A tyrosine on one of the target's helices stands out in this site, offering both an aromatic ring and a hydroxyl group amid largely hydrophobic neighbours. The target is a phasin domain-containing protein from Aurantimonadaceae, and the design is a 72-residue minibinder that meets it with two helices. All structures and binding effects described here come from computation, not measurement.

Target sequence: MNMYADAGQAGKEAMDNFIKSVSTVTKGFQQIAAETGEFTKRNYETSTKLLEELAQTRTPDKAIELQSAYAKSFYEAWMSQATKIGELYTNIARESFKPLETNMNKAASYAQDSVQQAA

Starting binder sequence: SLSRHKRRAEELKRGFERLARFAERMIRDLRRSGRDNRESIRQLEEALRFFRLAVRGYQNYIDFVDALEALA

Each round alters the incumbent, the best design so far. The first changes binder Leu2 to Glu, where the leucine, at the start of the first helix, rests on target Met79 and Ala82. The substitution is predicted to be harmful. No reliable bound arrangement emerges, but a carboxylate is probably a poor partner for these nonpolar side chains.

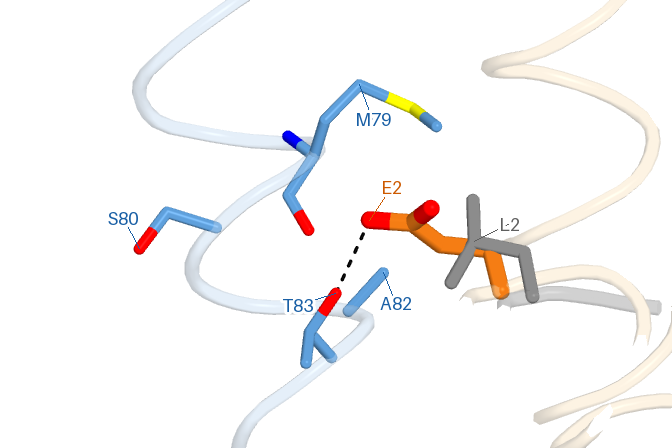
Leu2 to Glu near target Met79 and Ala82, with the old side chain gray, the new one orange and target residues blue. In every panel, a dashed line is a polar contact in that particular model; the text counts only contacts that most of the models share.

Round two takes binder Leu19 to Arg, replacing a side chain that lies against target Phe97, Leu100 and Met104. This too is predicted to be harmful, and the binder cannot be placed with confidence. The likely cost is burying a charge in a hydrophobic patch.

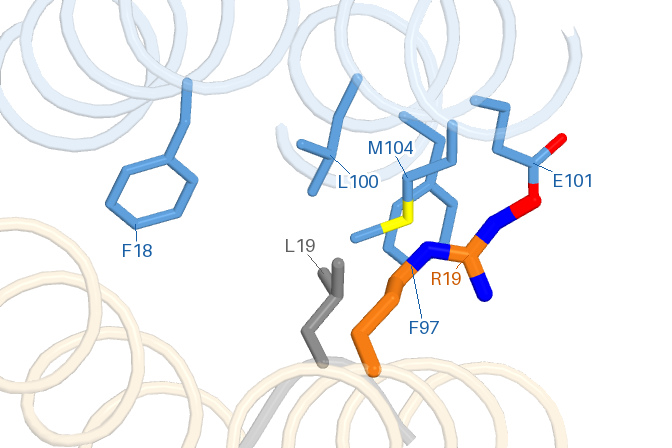
Leu19 to Arg among target Phe97, Leu100 and Met104.

Round three changes Ser40 to Arg on the binder's second helix, where the serine has no lasting contact with the target. Predicted to be helpful, the substitution enters the incumbent. The arginine lies along target Lys12 and forms a salt bridge with target Asp16, while binder Phe22, Met26 and Leu30 gain contacts with target Ala107, Phe18 and Met15, respectively. Its length apparently reaches a charged patch that serine cannot.

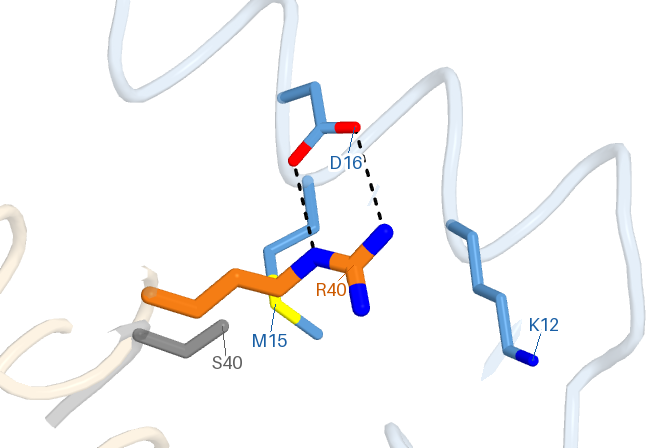
Ser40 to Arg beside target Lys12, Met15 and Asp16.

In round four, the substitution is binder Tyr61 to Phe. The tyrosine touches target Ala82, Ile85, Gly86 and Tyr89, and hydrogen-bonds to the backbone of that alanine. The change is predicted to be very harmful, leaving no dependable model of the complex. Since only the hydroxyl is removed, its hydrogen bond is probably an important anchor.

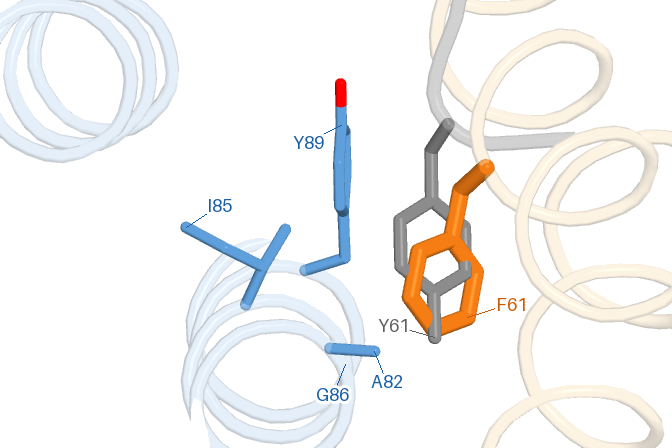
Tyr61 to Phe with target Ala82, Ile85, Gly86 and Tyr89.

Round five combines binder Leu44 to Tyr with Ala47 to Trp. The leucine contacts target Phe18 and Ile19, and the alanine meets target Val22. Together they are predicted to be strongly harmful, and the binding geometry becomes uncertain. The larger rings may crowd a closely fitted surface, though neither can be blamed alone.

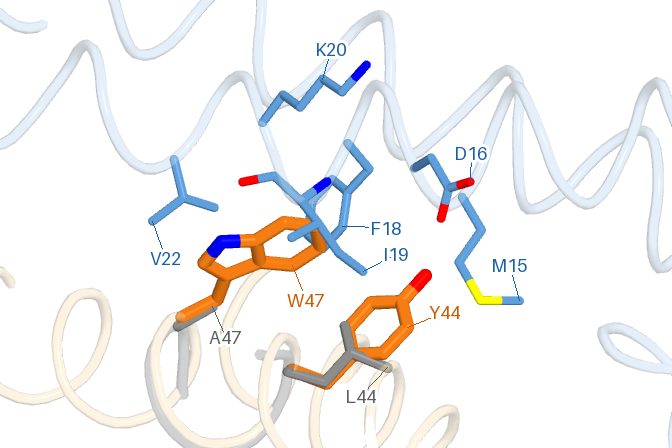
Leu44 to Tyr and Ala47 to Trp, overlaid on the earlier design's pose, near target Phe18, Ile19 and Val22.

Round six pairs binder Leu2 to Tyr with Phe51 to Met. The leucine sits on target Met79 and Ala82, and the phenylalanine among target Phe18, Val22 and Leu100. The pair is predicted to be very harmful, with no convincing complex. Losing a rigid ring from the hydrophobic centre could be responsible, as could added bulk at the helix end.

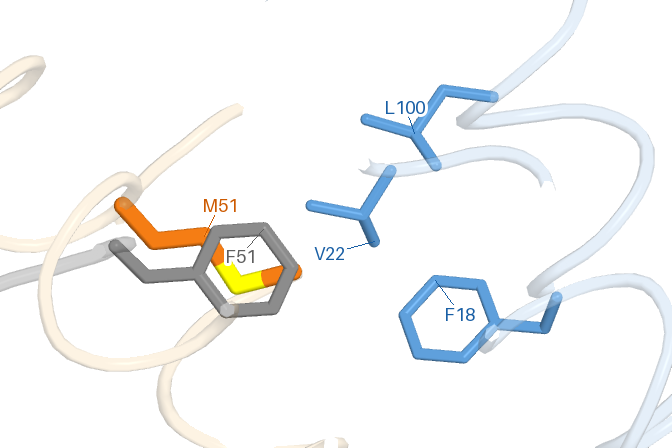
Phe51 to Met among target Phe18, Val22 and Leu100.

Binder Phe22, which touches target Phe18, Met104, Ala107 and Ala108, goes to Trp in round seven. The predicted effect is severely harmful. The variant has no trustworthy placement, so it is only an inference that the indole is too large for a space that accommodates a phenyl ring.

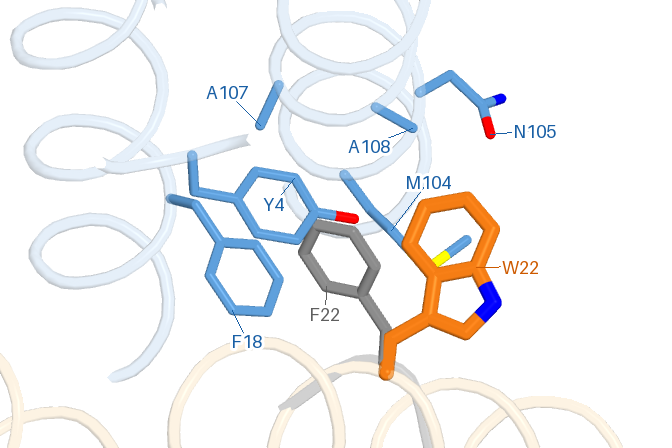
Phe22 to Trp, overlaid on the earlier design's pose, near target Phe18, Met104, Ala107 and Ala108.

Round eight changes binder Leu12 to Ala and Asp29 to Ser. The leucine contacts target Ala93 and Phe97, whereas the aspartate has no consistent partner. The combination is predicted to be helpful, and both substitutions are carried forward with Arg40. Ala12 still touches target Phe97, and Ser29 rests against target Tyr4 and hydrogen-bonds to its backbone. The gain comes although binder Arg8 leaves target Thr90 and binder Arg35 approaches the like charge of target Lys12. Less bulk at position 12, loss of the charge at 29 or the new contact could each contribute.

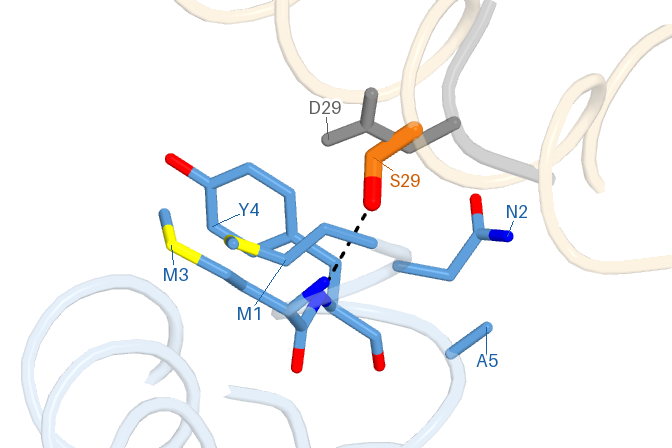
Asp29 to Ser beside the target's N-terminal residues, including Tyr4 and Ala5.

Round nine takes binder Ser29 to Arg, replacing the residue that now engages target Tyr4. The substitution is predicted to be harmless but no improvement, so the serine stays. Arginine exchanges the tyrosine contacts for a hydrogen bond to target Gln112. The position seems tolerant, with one polar interaction able to stand in for another.

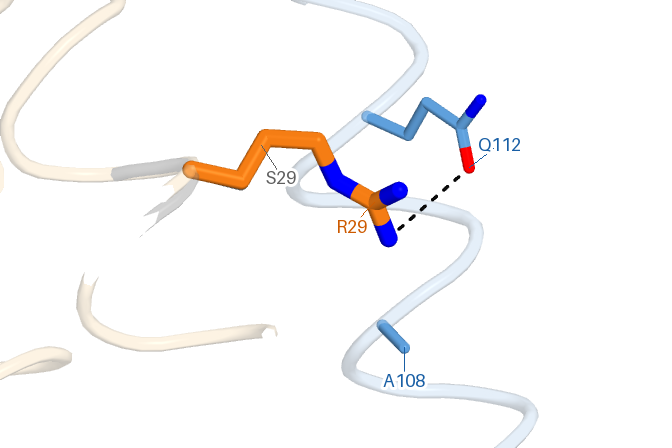
Ser29 to Arg near target Ala108 and Gln112, with the old binder overlaid on the new pose.

In round ten, binder Tyr61 to Arg replaces the ring that spans target Ala82, Ile85, Gly86 and Tyr89. This is predicted to be highly harmful. Arginine retains only target Gly86 and makes no hydrogen bond to the Ala82 backbone, while binder Leu2 and Ala12 lose their contacts. A flexible, charged chain appears unable to reproduce the ring's broad packing.

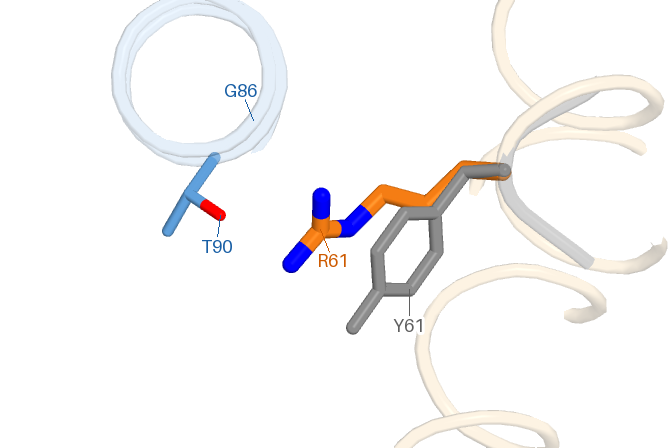
Tyr61 to Arg near target Gly86 and Thr90, with the old binder overlaid on the new pose.

Round eleven repeats binder Tyr61 to Phe, now alongside Ala12 and Ser29, again removing the hydroxyl that bonds to target Ala82. Here the substitution is predicted to be harmful. The ring keeps all its packing partners but lacks the hydrogen bond. Elsewhere, binder His5 gains a hydrogen bond to target Thr90, and binder Ala12 parts from target Phe97. A penalty despite preserved ring contacts suggests that the hydroxyl itself matters.

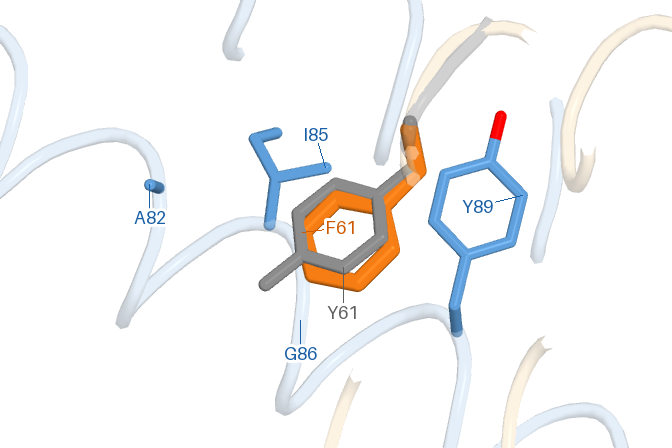
Tyr61 to Phe beside target Ala82, Ile85, Gly86 and Tyr89.

Round twelve changes binder Phe16 to Met, where the ring lies against target Val25 and Phe97. A harmful effect is predicted. Methionine keeps the contact with Phe97 but loses the valine, probably because its narrow chain fills the space between them less completely.

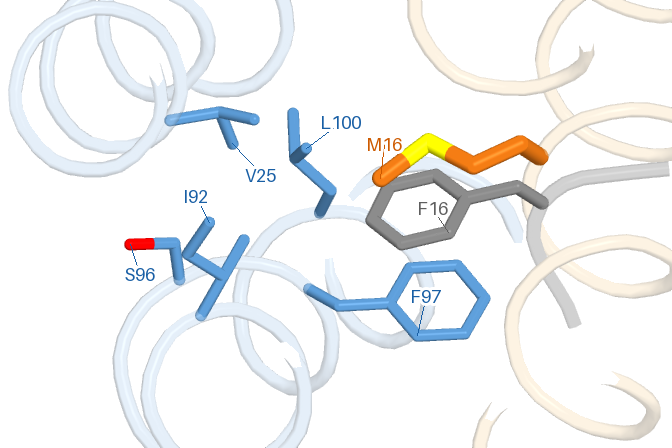
Phe16 to Met near target Val25, Ile92 and Phe97.

Round thirteen brings binder Gly57 to Tyr, at a position that makes a backbone hydrogen bond to target Tyr89. The substitution is predicted to be very harmful. Yet the bond persists, the new ring meets target Phe29 and Tyr89, and binder Arg8 and Leu71 pick up target Thr90 and Trp78, respectively. These contacts do not explain the result, although a bulky ring might strain the close approach that glycine allows.

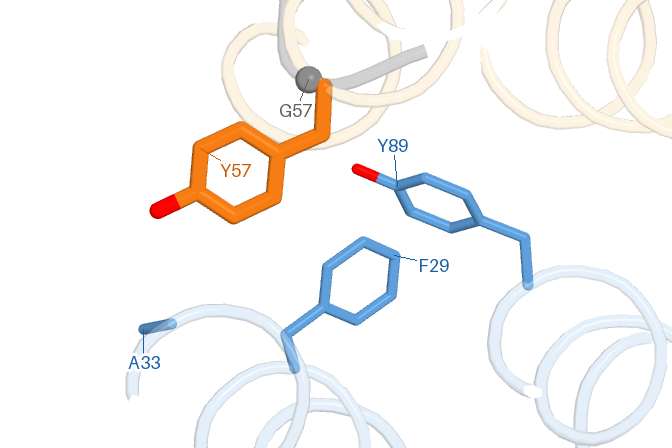
Gly57 to Tyr with target Phe29, Ala33 and Tyr89.

In round fourteen, binder Tyr61 to Leu puts an aliphatic group where the tyrosine covers the target helix from Ala82 to Tyr89. It is predicted to be strongly harmful. Leucine reaches only target Gly86 and Tyr89, and the hydrogen bond disappears, as do the contacts of binder Ala12 with target Phe97 and binder Leu30 with target Met15. Hydrophobicity seems insufficient without the tyrosine's reach and hydroxyl.

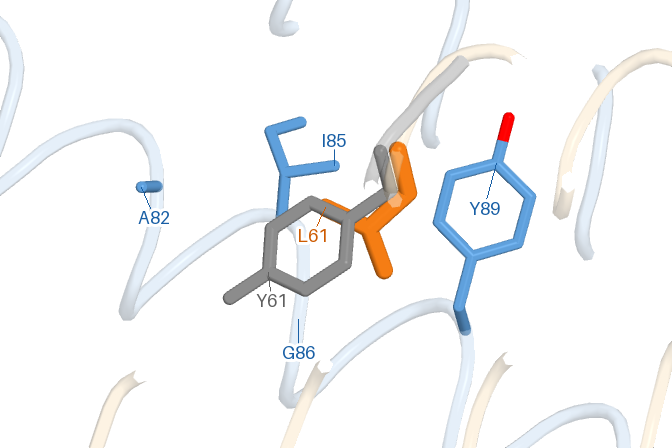
Tyr61 to Leu with target Ala82, Ile85, Gly86 and Tyr89.

Round fifteen changes binder Ala12 to Trp, where the alanine touches target Phe97. The prediction is that this is very harmful. Tryptophan keeps that contact and adds target Ala93, and binder Arg35 is no longer close to target Lys12, so the contacts alone give no reason for the decline. Limited room would fit both this result and the earlier gain when leucine gives way to alanine as part of a pair.

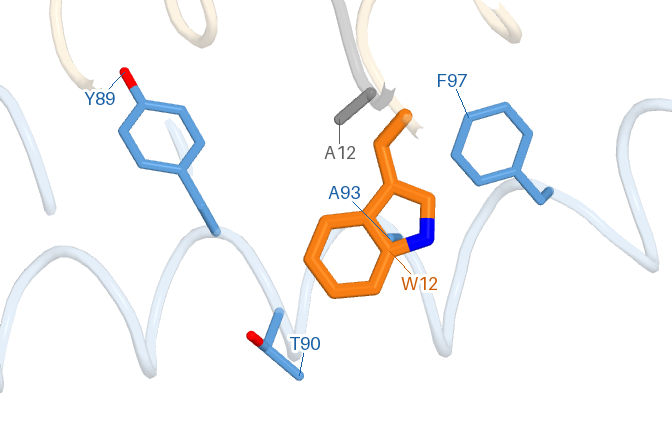
Ala12 to Trp near target Tyr89, Thr90, Ala93 and Phe97.

Round sixteen takes binder Phe50 to Thr, replacing a ring spread across target Val22, Val25, Thr26 and Phe29. The substitution is predicted to be helpful and joins the incumbent. Threonine touches only the valines, and binder Leu30 loses target Met15. The reduced contact does not itself account for the gain, but a compact side chain may let the helices settle together more comfortably.

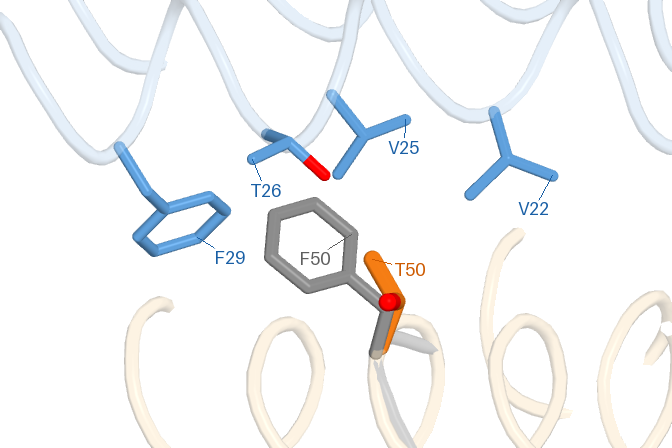
Phe50 to Thr with target Val22, Val25, Thr26 and Phe29.

Round seventeen applies binder Gly57 to Tyr with Thr50 in place, the glycine still making its backbone hydrogen bond to target Tyr89. The change is predicted to be harmful. As before, the bond survives and the ring meets target Phe29 and Tyr89, but binder Met26 now leaves target Tyr4 and binder Arg35 loses a salt bridge to target Asp6. Bulk here may shift the binder at the expense of distant contacts.

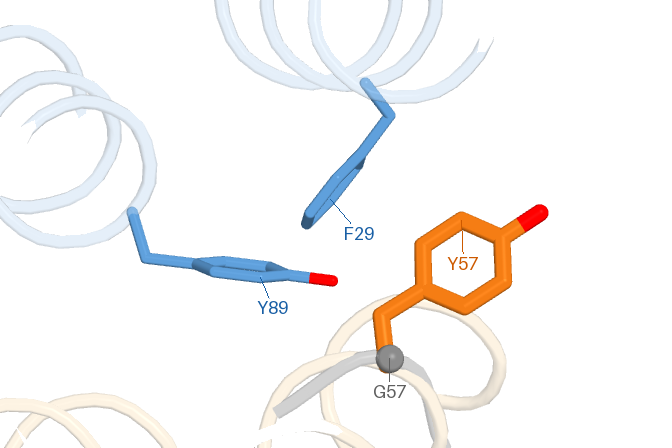
Gly57 to Tyr beside target Phe29 and Tyr89.

The best design overall is the incumbent from round sixteen, which carries Leu12 to Ala, Asp29 to Ser, Ser40 to Arg and Phe50 to Thr. It is predicted to be far better than the starting binder.

Final binder sequence: SLSRHKRRAEEAKRGFERLARFAERMIRSLRRSGRDNRERIRQLEEALRTFRLAVRGYQNYIDFVDALEALA

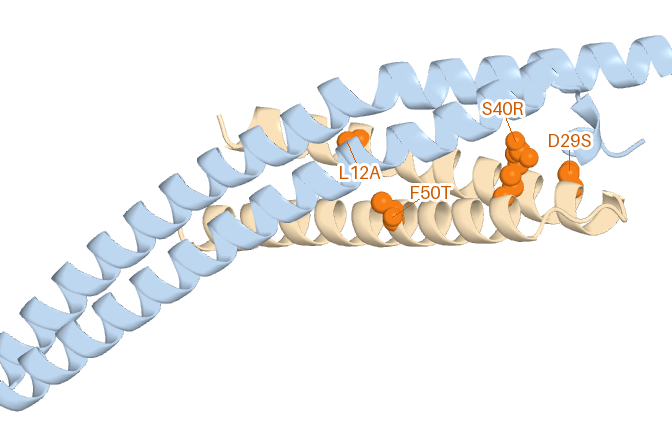
The whole final complex, with the target pale blue, the binder pale orange and side chains that differ from the start as orange spheres.

For this target, the predictions favor a closely fitted hydrophobic interface with well-placed polar interactions. The clearest preference is for tyrosine at binder position 61, whose ring lies against target Tyr89 while its hydroxyl reaches the backbone of target Ala82. Binder Phe16, Leu19 and Phe22 carry the packing around target Phe18, Val25, Phe97 and Met104, and binder Leu2 suits target Met79 and Ala82. Binder Leu44, Ala47 and Phe51 also appear worth keeping, though the evidence comes only from paired substitutions. Toward the target's N-terminus, the predictions favor arginine at binder position 40, opposite target Asp16, and accept either serine or arginine at 29.

Elsewhere on the binder they favor small residues: alanine at 12, threonine at 50 and glycine at 57. The changes to avoid are charges at 2, 19 or 61, loss of the hydroxyl at 61 or the ring at 16, and oversized aromatics at 12, 22 or 57, even where a larger side chain would touch more of the target.